Engineer: The target is restriction endonuclease subunit S from Gammaproteobacteria, possibly just one domain: MDAEFFNPGIDQLLKRLSCDSLKIRDVALARKERFTPNETYEFHYIEIGTLNNDGTAQAQCLPQREAPSRATQYVRSHDVITSMVRPNRRLSASISEQQDGFVCSSGFVVLQPKHISGDVLLTYLRLPLICRLMDLYTSAGMYPAISESDLLNLPIPKFSIATEKAVE

The starting nanobody, numbered sequentially, is: QVQLQESGGGSVQAGGSLRLSCVASGSSFKGLLDDWYRQAPGKQRELVAGINIVGNAEYGDFVKGRFTISRDNAKNTVYLQMDSLKPEDTAVYYCAADILGRGDSLIEYWGHGTQVTVSS

This is the structural model for those sequences.
């Protein structure tokens, strides 16, 4: 198949994104809750290497005195985290209710969905086309990571209520 | 300083199998992502397979079902089992590890590559 001529899903998404779209910042807030280690207690840590393939995450239980310097951000239930590094690798996950108050690395942007279902936002950020779009931002920036600003400015189409229910 | 060395490449007829190995030295093989890439002459380097620290694997669309990535942490070794090889799989195969350094900088370590040649 000639992908350039017969890639209608990409063409349709690009047309939607050019004509009728919002930005990630319009549908989600970047959570800015900084974790500062306390020497007494343990914490649960999520890094890009602990994400599952299905949009969930695993965490490592560590003493706070052993917190990596990258362990900087609290996450809350129903947040969606997405990696700024290696964005072509589908490194996005939802935070479950059991993971409320966990900590993720500074390599993630922590998104609190507003006006969009978290499942739709997660599914969107894991689409191969969207991962490739994020990766192109890293190439243009001459660095292997997308900036938080560029990520928050990524286009996202307005999804119907029916689409949101189908993704749930 | 991490150094990566591939082995197991060679020539095989179409339909055959090869198993590539990547051995890490200078540190434990506990990168955030451990990957196999390939590059054919005149083509861009492309991801073949990757595996993370918890054992979850990802594959390029073209190789799912034929190749299997795995890791043996005790041996600091990442493997790529390549079955049902096609002439289109002919390339230099590289292993790579993505390790986040100080701050948010990504540090990439690459092997020197091993040639895989599949004859029809």
């Amino acid at each position: 198949m000639d992908a350039e001529f017969f890639n209608p899903g990409i063409d349709q998404l690009l047309k939607r994104l050019s004509c009728d779209s919002l930005k990630i910042r319009d549908v989600a807030l970047a959570r800015k809750e900084r974790f500062t280690p306390n020497e007494t207690y343990e914490f649960h840590y999520i890094e890009i290497g602990t994400l599952n393939n299905d949009g969930t995450a695993q965490a490592q239980c560590l003493p706070q005195r052993e917190a990596p310097s990258r362990a900087t951000q609290y996450v809350r239930s129903h947040d969606v985290i997405t990696s700024m590094v290696r964005p072509n690798r589908r490194l996005s996950a939802s935070i479950s209710e059991q993971q409320d108050g966990f900590v993720c690395s500074s390599g993630f942007v922590v998104l609190q969905p507003k006006h969009i279902s978290g499942d739709v936002l997660l599914t969107y950020l894991r689409l191969p086309l969207i991962c490739r779009l994020m990766d192109l931002y890293t190439s243009a920036g001459m660095y292997p990571a997308i900036s938080e600003s560029d990520l928050l400015n990524l286009p996202i189409p307005k999804f119907s209520i029916a689409t949101e229910k189908a993704v749930e | 300083q991490v150094q990566l060395q591939e082995s197991g490449g060679g020539s095989v007829q179409a339909g055959g199998s090869l198993r590539l190995s990547c051995v890490a030295s200078g540190s434990s093989f506990k990168g955030l992502l451990d990957d196999w890439y390939r590059q054919a002459p005149g083509k861009q380097r492309e991801l073949v397979a990757g595996i993370n620290i918890v054992g979850n694997a990802e594959y390029g669309d073209f190789v799912k079902g034929r190749f299997t990535i795995s890791r043996d942490n005790a041996k600091n070794t990442v493997y790529l089992q390549m079955d049902s090889l096609k002439p289109e799989d002919t390339a230099v195969y590289y292993c790579a590890a993505d390790i986040l350094g100080r701050g948010d900088s990504l540090i990439e370590y690459w092997g020197h590559g091993t040639q895989v040649t599949v004859s029809s």

Analyst: All structures and binding changes here are computational predictions, not observations.

Engineer: The first step is glycine 103 to arginine in the binder's CDR3, where the glycine has no steady target contact. Any binding benefit?

Analyst: None, it's a predicted liability. The arginine only grazes target Ser69, so it may add bulk and charge without finding a partner. The starting design remains the incumbent.

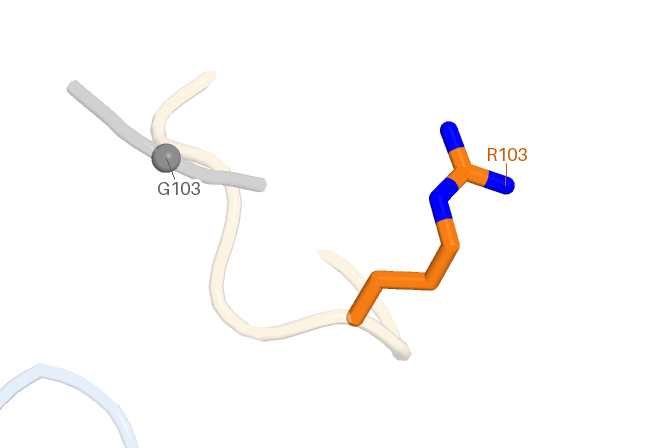
Glycine 103 to arginine, old binder overlaid on the new pose; old side chains are gray, new ones orange and target residues blue, though none is close enough here. Here and below, any dashes link polar atoms that lie close in one sampled model; only those that persist from model to model count as bonds in the text.

Engineer: Next is glutamate 58 to aspartate in CDR2. The glutamate forms a salt bridge with target Arg89. Does this improve, impair or maintain binding?

Analyst: It likely improves it, giving a new incumbent. The shorter acid pairs with target Arg90 instead. Binder Asp35 now packs against Arg89, and binder Tyr37 and Gly103 gain hydrogen bonds to target Asn88 and Ser69. Engaging both arginines may seat the binder better.

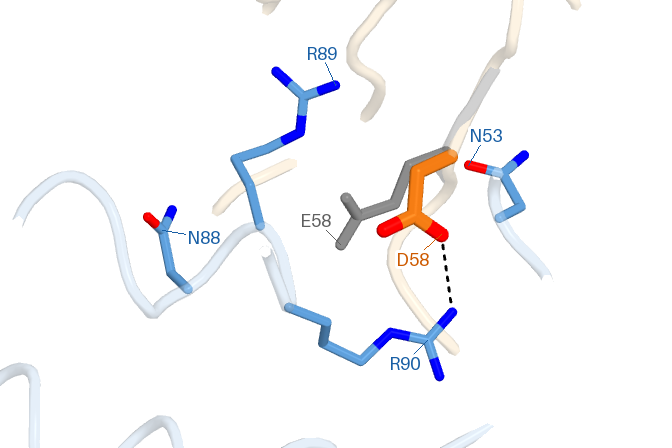
Glutamate 58 to aspartate, with target Asn88, Arg89 and Arg90.

Engineer: Now valine 54 to isoleucine, with isoleucine 99 to valine. Val54 rests against target Thr50 and Gln58, while Ile99 in CDR3 has no steady contact. Is my colleague right that this binds more poorly?

Analyst: No, it's predicted to bind more strongly, and both mutations stay. Ile54 keeps the same partners, Val99 still has none, and binder Leu106 gains packing with target Val85. The larger Ile54 may fit more snugly, but neither mutation is tested alone.

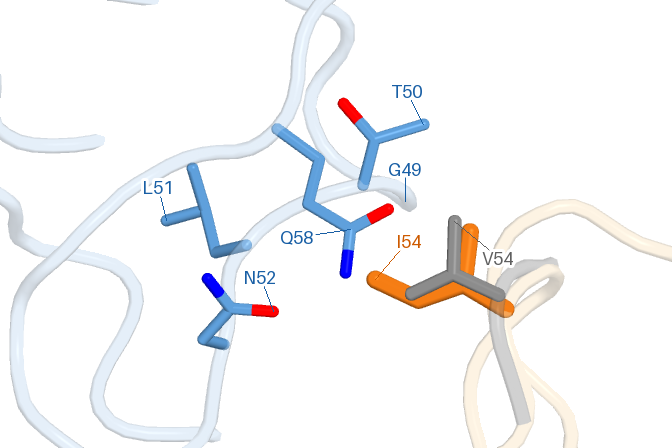
Valine 54 to isoleucine, with target Thr50 and Gln58.

Engineer: Take asparagine 56 to serine, with isoleucine 107 to leucine. In CDR2, Asn56 hydrogen-bonds to target Asn52 and the Leu51 backbone, and packs against Asn53. In CDR3, Ile107 brushes target Tyr143. Is binding left intact?

Analyst: No, predicted binding is greatly impaired, so both are dropped. Ser56 bonds only to the target's Asn53 backbone, Leu107 has no steady contact, and binder Leu32 loses target Glu47. Either mutation could be responsible.

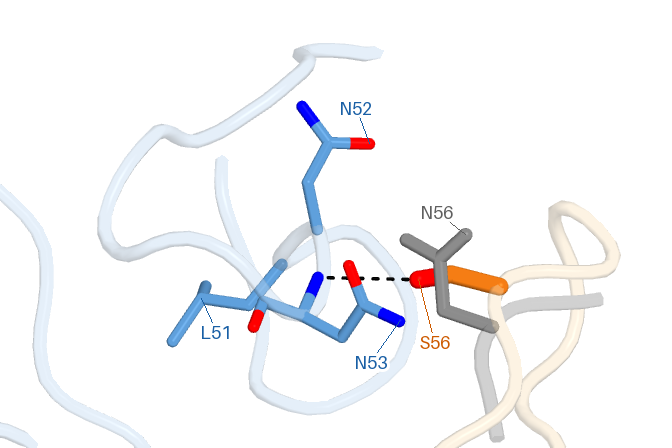
Asparagine 56 to serine, with target Leu51, Asn52 and Asn53.

Engineer: What about aspartate 35 to threonine in CDR1, with aspartate 58 to asparagine? These acids pair with target Arg89 and Arg90, respectively. Does binding get worse or better?

Analyst: Far worse, most likely, and the incumbent stands. The model cannot place the binder reliably, plausibly because both arginines lose their countercharges at once.

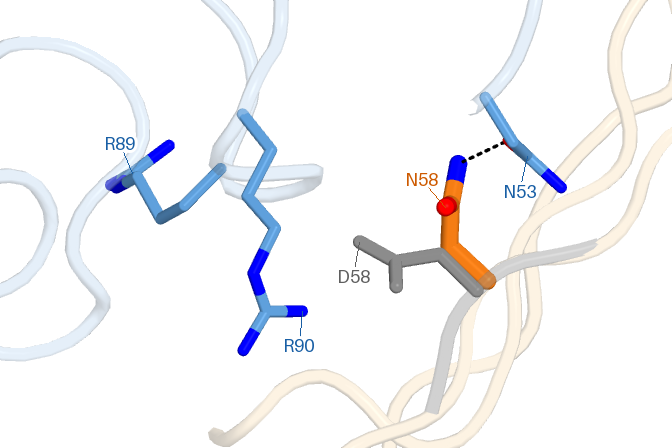
Aspartate 58 to asparagine, with target Arg89 and Arg90.

Engineer: Would isoleucine 54 to alanine, with asparagine 56 to threonine, disrupt binding? Ile54 lies against target Thr50 and Gln58, and Asn56 bonds to target Leu51 and Asn52.

Analyst: Yes, severely in the model, so neither is kept. Ala54 only skims target Gly49 and Gln58, while Thr56 touches target Asn52 and Asn53 without hydrogen bonds. Lost packing and lost bonds may both contribute.

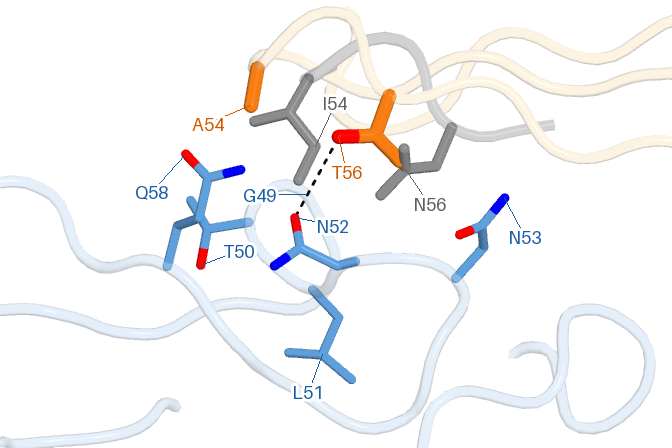
Isoleucine 54 to alanine and asparagine 56 to threonine, with target Thr50, Asn52, Asn53 and Gln58.

Engineer: Any benefit from leucine 33 to glutamine, with alanine 57 to leucine? Leu33 in CDR1 packs against target Arg86, and the Ala57 backbone in CDR2 bonds to target Asn53.

Analyst: None, the pair is a large predicted liability and is discarded. No dependable pose emerges. Glutamine may cover the arginine's hydrocarbon stem less well, or leucine may crowd the backbone bond.

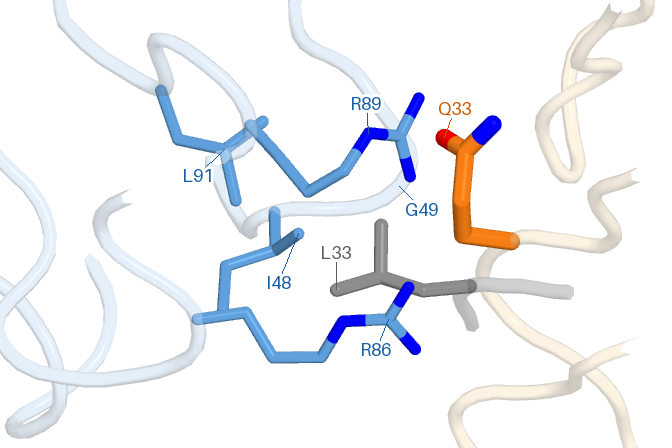
Leucine 33 to glutamine, with target Ile48, Arg86 and Arg89.

Engineer: Estimate the effect of glycine 50 to leucine, with asparagine 52 to leucine, both in CDR2. Gly50 just reaches target Arg89, and binder Asn52 bonds to the backbone of target Gly49 and Leu51.

Analyst: It likely impairs binding greatly, leaving the incumbent in place. The pose is uncertain. Leucine's side chain cannot make those hydrogen bonds, and position 50 may lack room for it.

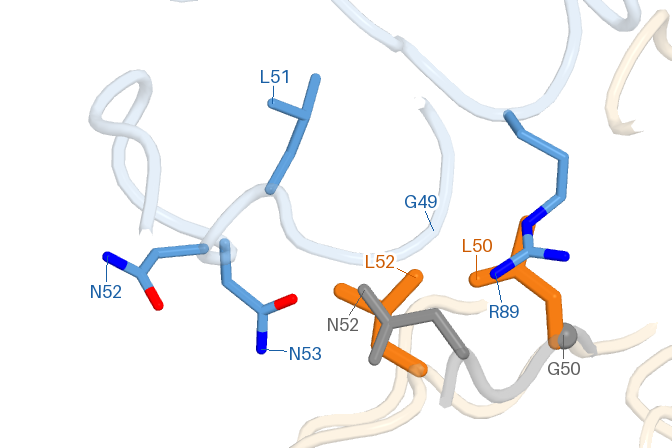
Glycine 50 to leucine and asparagine 52 to leucine, overlaid on the earlier pose, with target Gly49, Leu51 and Arg89.

Engineer: My colleague expects aspartate 35 to glutamine to weaken binding. The aspartate packs and forms a salt bridge with target Arg89. Is that expectation borne out?

Analyst: Yes, predicted binding falls sharply, and Asp35 stays. This mutation alone leaves no trustworthy pose. Glutamine is longer and neutral, which suggests a short acid matters here and fits the earlier result involving threonine.

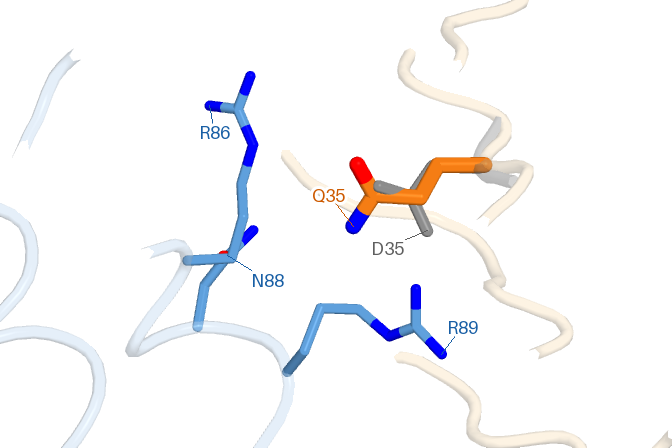
Aspartate 35 to glutamine, overlaid on the earlier pose, with target Arg86, Asn88 and Arg89.

Engineer: Does asparagine 56 to glutamine leave binding intact? The asparagine contacts target Leu51, Asn52 and Asn53.

Analyst: No, the model has it weaker, so it isn't adopted. Gln56 bonds to target Asn52 and the Asn53 backbone, but not Leu51. Despite gains in CDR1, binder Asn52 loses its bond to target Gly49, and binder Asp104 loses target Ser69 and Arg70. The extra length may nudge the binder out of position.

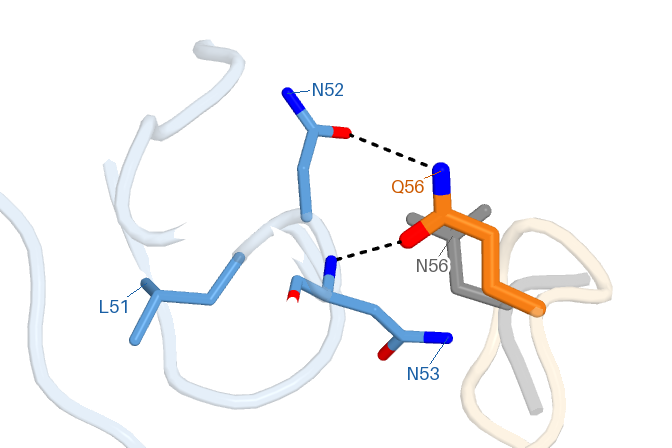
Asparagine 56 to glutamine, with target Leu51, Asn52 and Asn53.

Engineer: In CDR3, Glu108 forms a salt bridge with target Arg86 and leans on Tyr143. Is binding worse or better with glutamate 108 to proline?

Analyst: Much worse, most likely, so the glutamate stays. No convincing complex is found. Proline removes the charge and may also distort the loop's backbone.

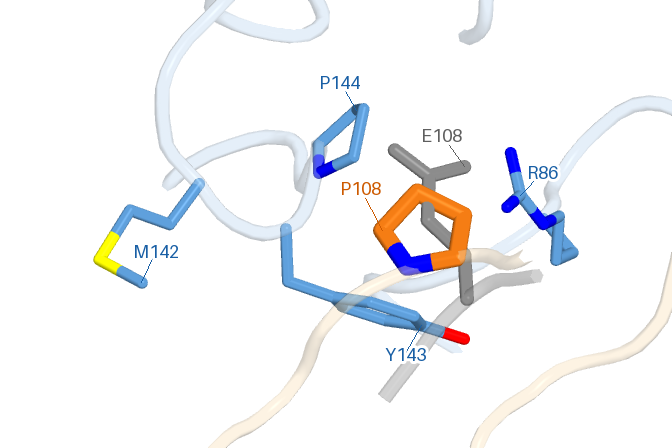
Glutamate 108 to proline, overlaid on the earlier pose, with target Arg86 and Tyr143.

Engineer: Would isoleucine 54 to glycine, with glutamate 108 to lysine, disrupt binding? The old residues touch target Thr50 and Gln58, and Arg86 and Tyr143, respectively.

Analyst: Yes, heavy disruption is predicted, and both are rejected. The binder has no reliable placement. Glycine offers no side chain for packing and lysine could repel Arg86, but their shares can't be separated here.

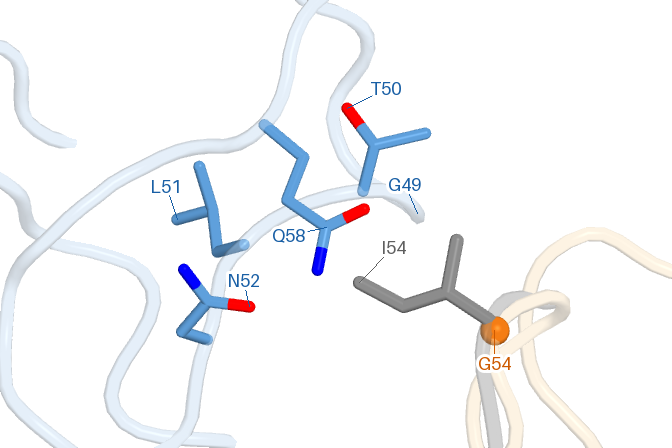
Isoleucine 54 to glycine, overlaid on the earlier pose, with target Thr50 and Gln58.

Engineer: Any benefit from isoleucine 53 to serine, with asparagine 56 to serine? Ile53 in CDR2 packs against target Gly49 and bonds to it backbone to backbone. Asn56 bonds to target Leu51 and Asn52.

Analyst: Yes, a predicted benefit, making this the incumbent. Ser53 keeps the backbone bond and adds one from its hydroxyl to Gly49, while Ser56 bonds to the target's Asn53 backbone. Exposed backbone plausibly suits small polar partners. Since Ser56 fared badly alongside Leu107, either that leucine was the problem or Ser53 compensates here.

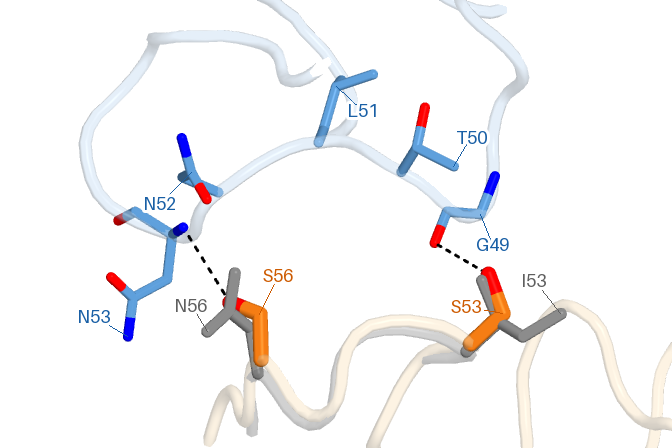
Isoleucine 53 to serine and asparagine 56 to serine, with target Gly49 and Asn53.

Engineer: Estimate glutamate 108 to lysine on its own. The glutamate still contacts target Arg86 and Tyr143.

Analyst: It likely impairs binding and isn't kept. Lys108 preserves the packing against Tyr143 but puts a positive charge near Arg86, so attraction probably turns to repulsion.

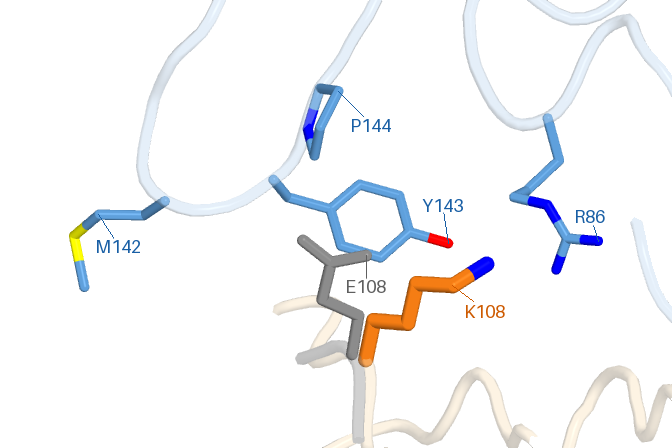
Glutamate 108 to lysine, with target Arg86 and Tyr143.

Engineer: Now aspartate 98 to arginine, with glycine 103 to asparagine, both in CDR3. Asp98 pairs with target Arg86 and hydrogen-bonds to Tyr143, and the Gly103 backbone bonds to target Ser69. Does this bind more poorly, as my colleague thinks?

Analyst: Yes, far more poorly by prediction, so the incumbent holds. The binder takes a different pose, with Arg98 near the like-charged target Arg90 and Asn103 lacking steady contact. Charge reversal is a plausible cause, though the lost glycine may matter too.

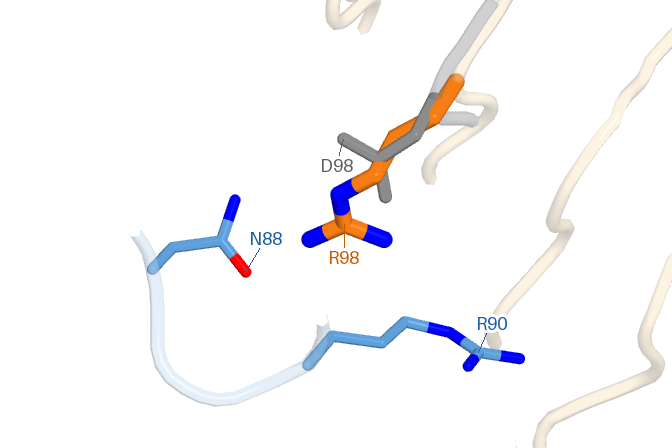
Aspartate 98 to arginine, old binder overlaid on the new pose, with target Asn88 and Arg90.

Engineer: Does tyrosine 59 to threonine leave binding intact? This CDR2 tyrosine has no steady target contact.

Analyst: Yes, predicted binding is essentially untouched. Threonine doesn't engage the target either, which probably explains it. The incumbent keeps its tyrosine.

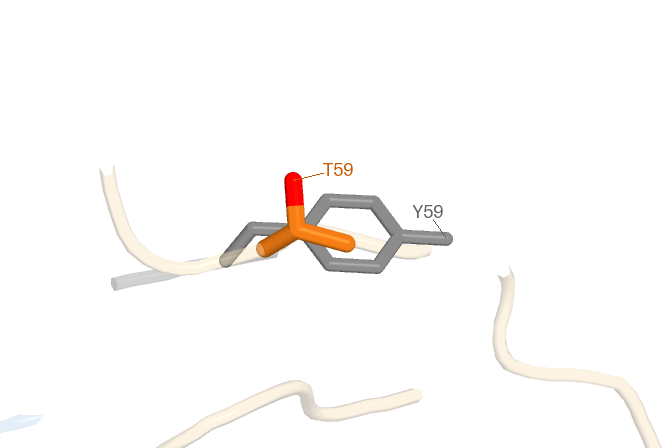
Tyrosine 59 to threonine, with no target residue close enough to draw.

Engineer: Worse or better with asparagine 52 to proline and isoleucine 107 to tyrosine? Binder Asn52 bonds to the backbone of target Gly49 and Leu51, and Ile107 lightly touches target Tyr143.

Analyst: Far worse, most likely, and neither is retained. Pro52 packs against Gly49 without those bonds, and the backbone bond to Gly49 shifts from binder Ser53 to Ile54. Tyr107 reaches target Met142, but binder Leu106 loses Val85. Either loop's rearrangement could explain the drop.

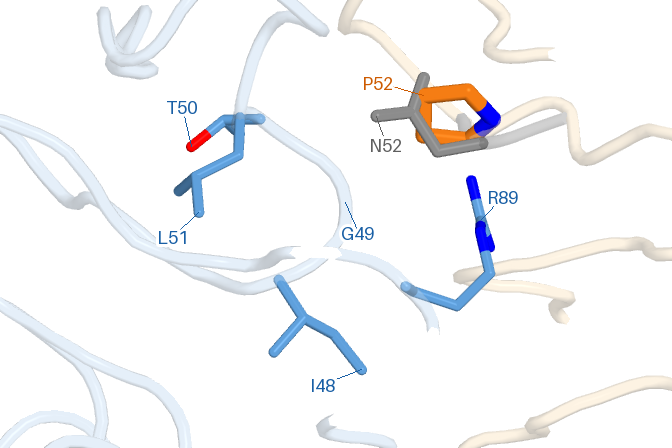
Asparagine 52 to proline, with target Gly49 and Leu51.

Engineer: Which design is best overall?

Analyst: The one carrying Ser53, Ile54, Ser56, Asp58 and Val99. It has a confident modelled interface and is predicted to bind far better than the start: QVQLQESGGGSVQAGGSLRLSCVASGSSFKGLLDDWYRQAPGKQRELVAGINSIGSADYGDFVKGRFTISRDNAKNTVYLQMDSLKPEDTAVYYCAADVLGRGDSLIEYWGHGTQVTVSS

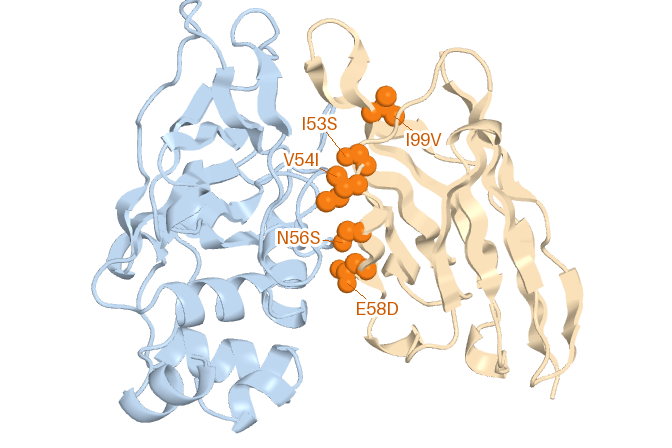
The final complex, with the target pale blue, the binder pale orange and side chains differing from the start as orange spheres.

Engineer: What does this target want from a binder?

Analyst: The predictions favor acids facing its arginines: binder Asp35 for Arg89, Asp58 for Arg90, and Asp98 and Glu108 for Arg86. Along the target loop from Gly49 to Asn53, they favor compact hydrogen-bonding residues, namely binder Asn52, Ser53 and, in that combination, Ser56. Hydrophobic packing comes from binder Leu32, Leu33, Ile54 and Leu106.

They disfavor removing or reversing those charges, glutamine at 56 and arginine at 103. Shrinking position 54 or replacing binder Asn52 also looks costly, though that evidence comes only from paired mutations.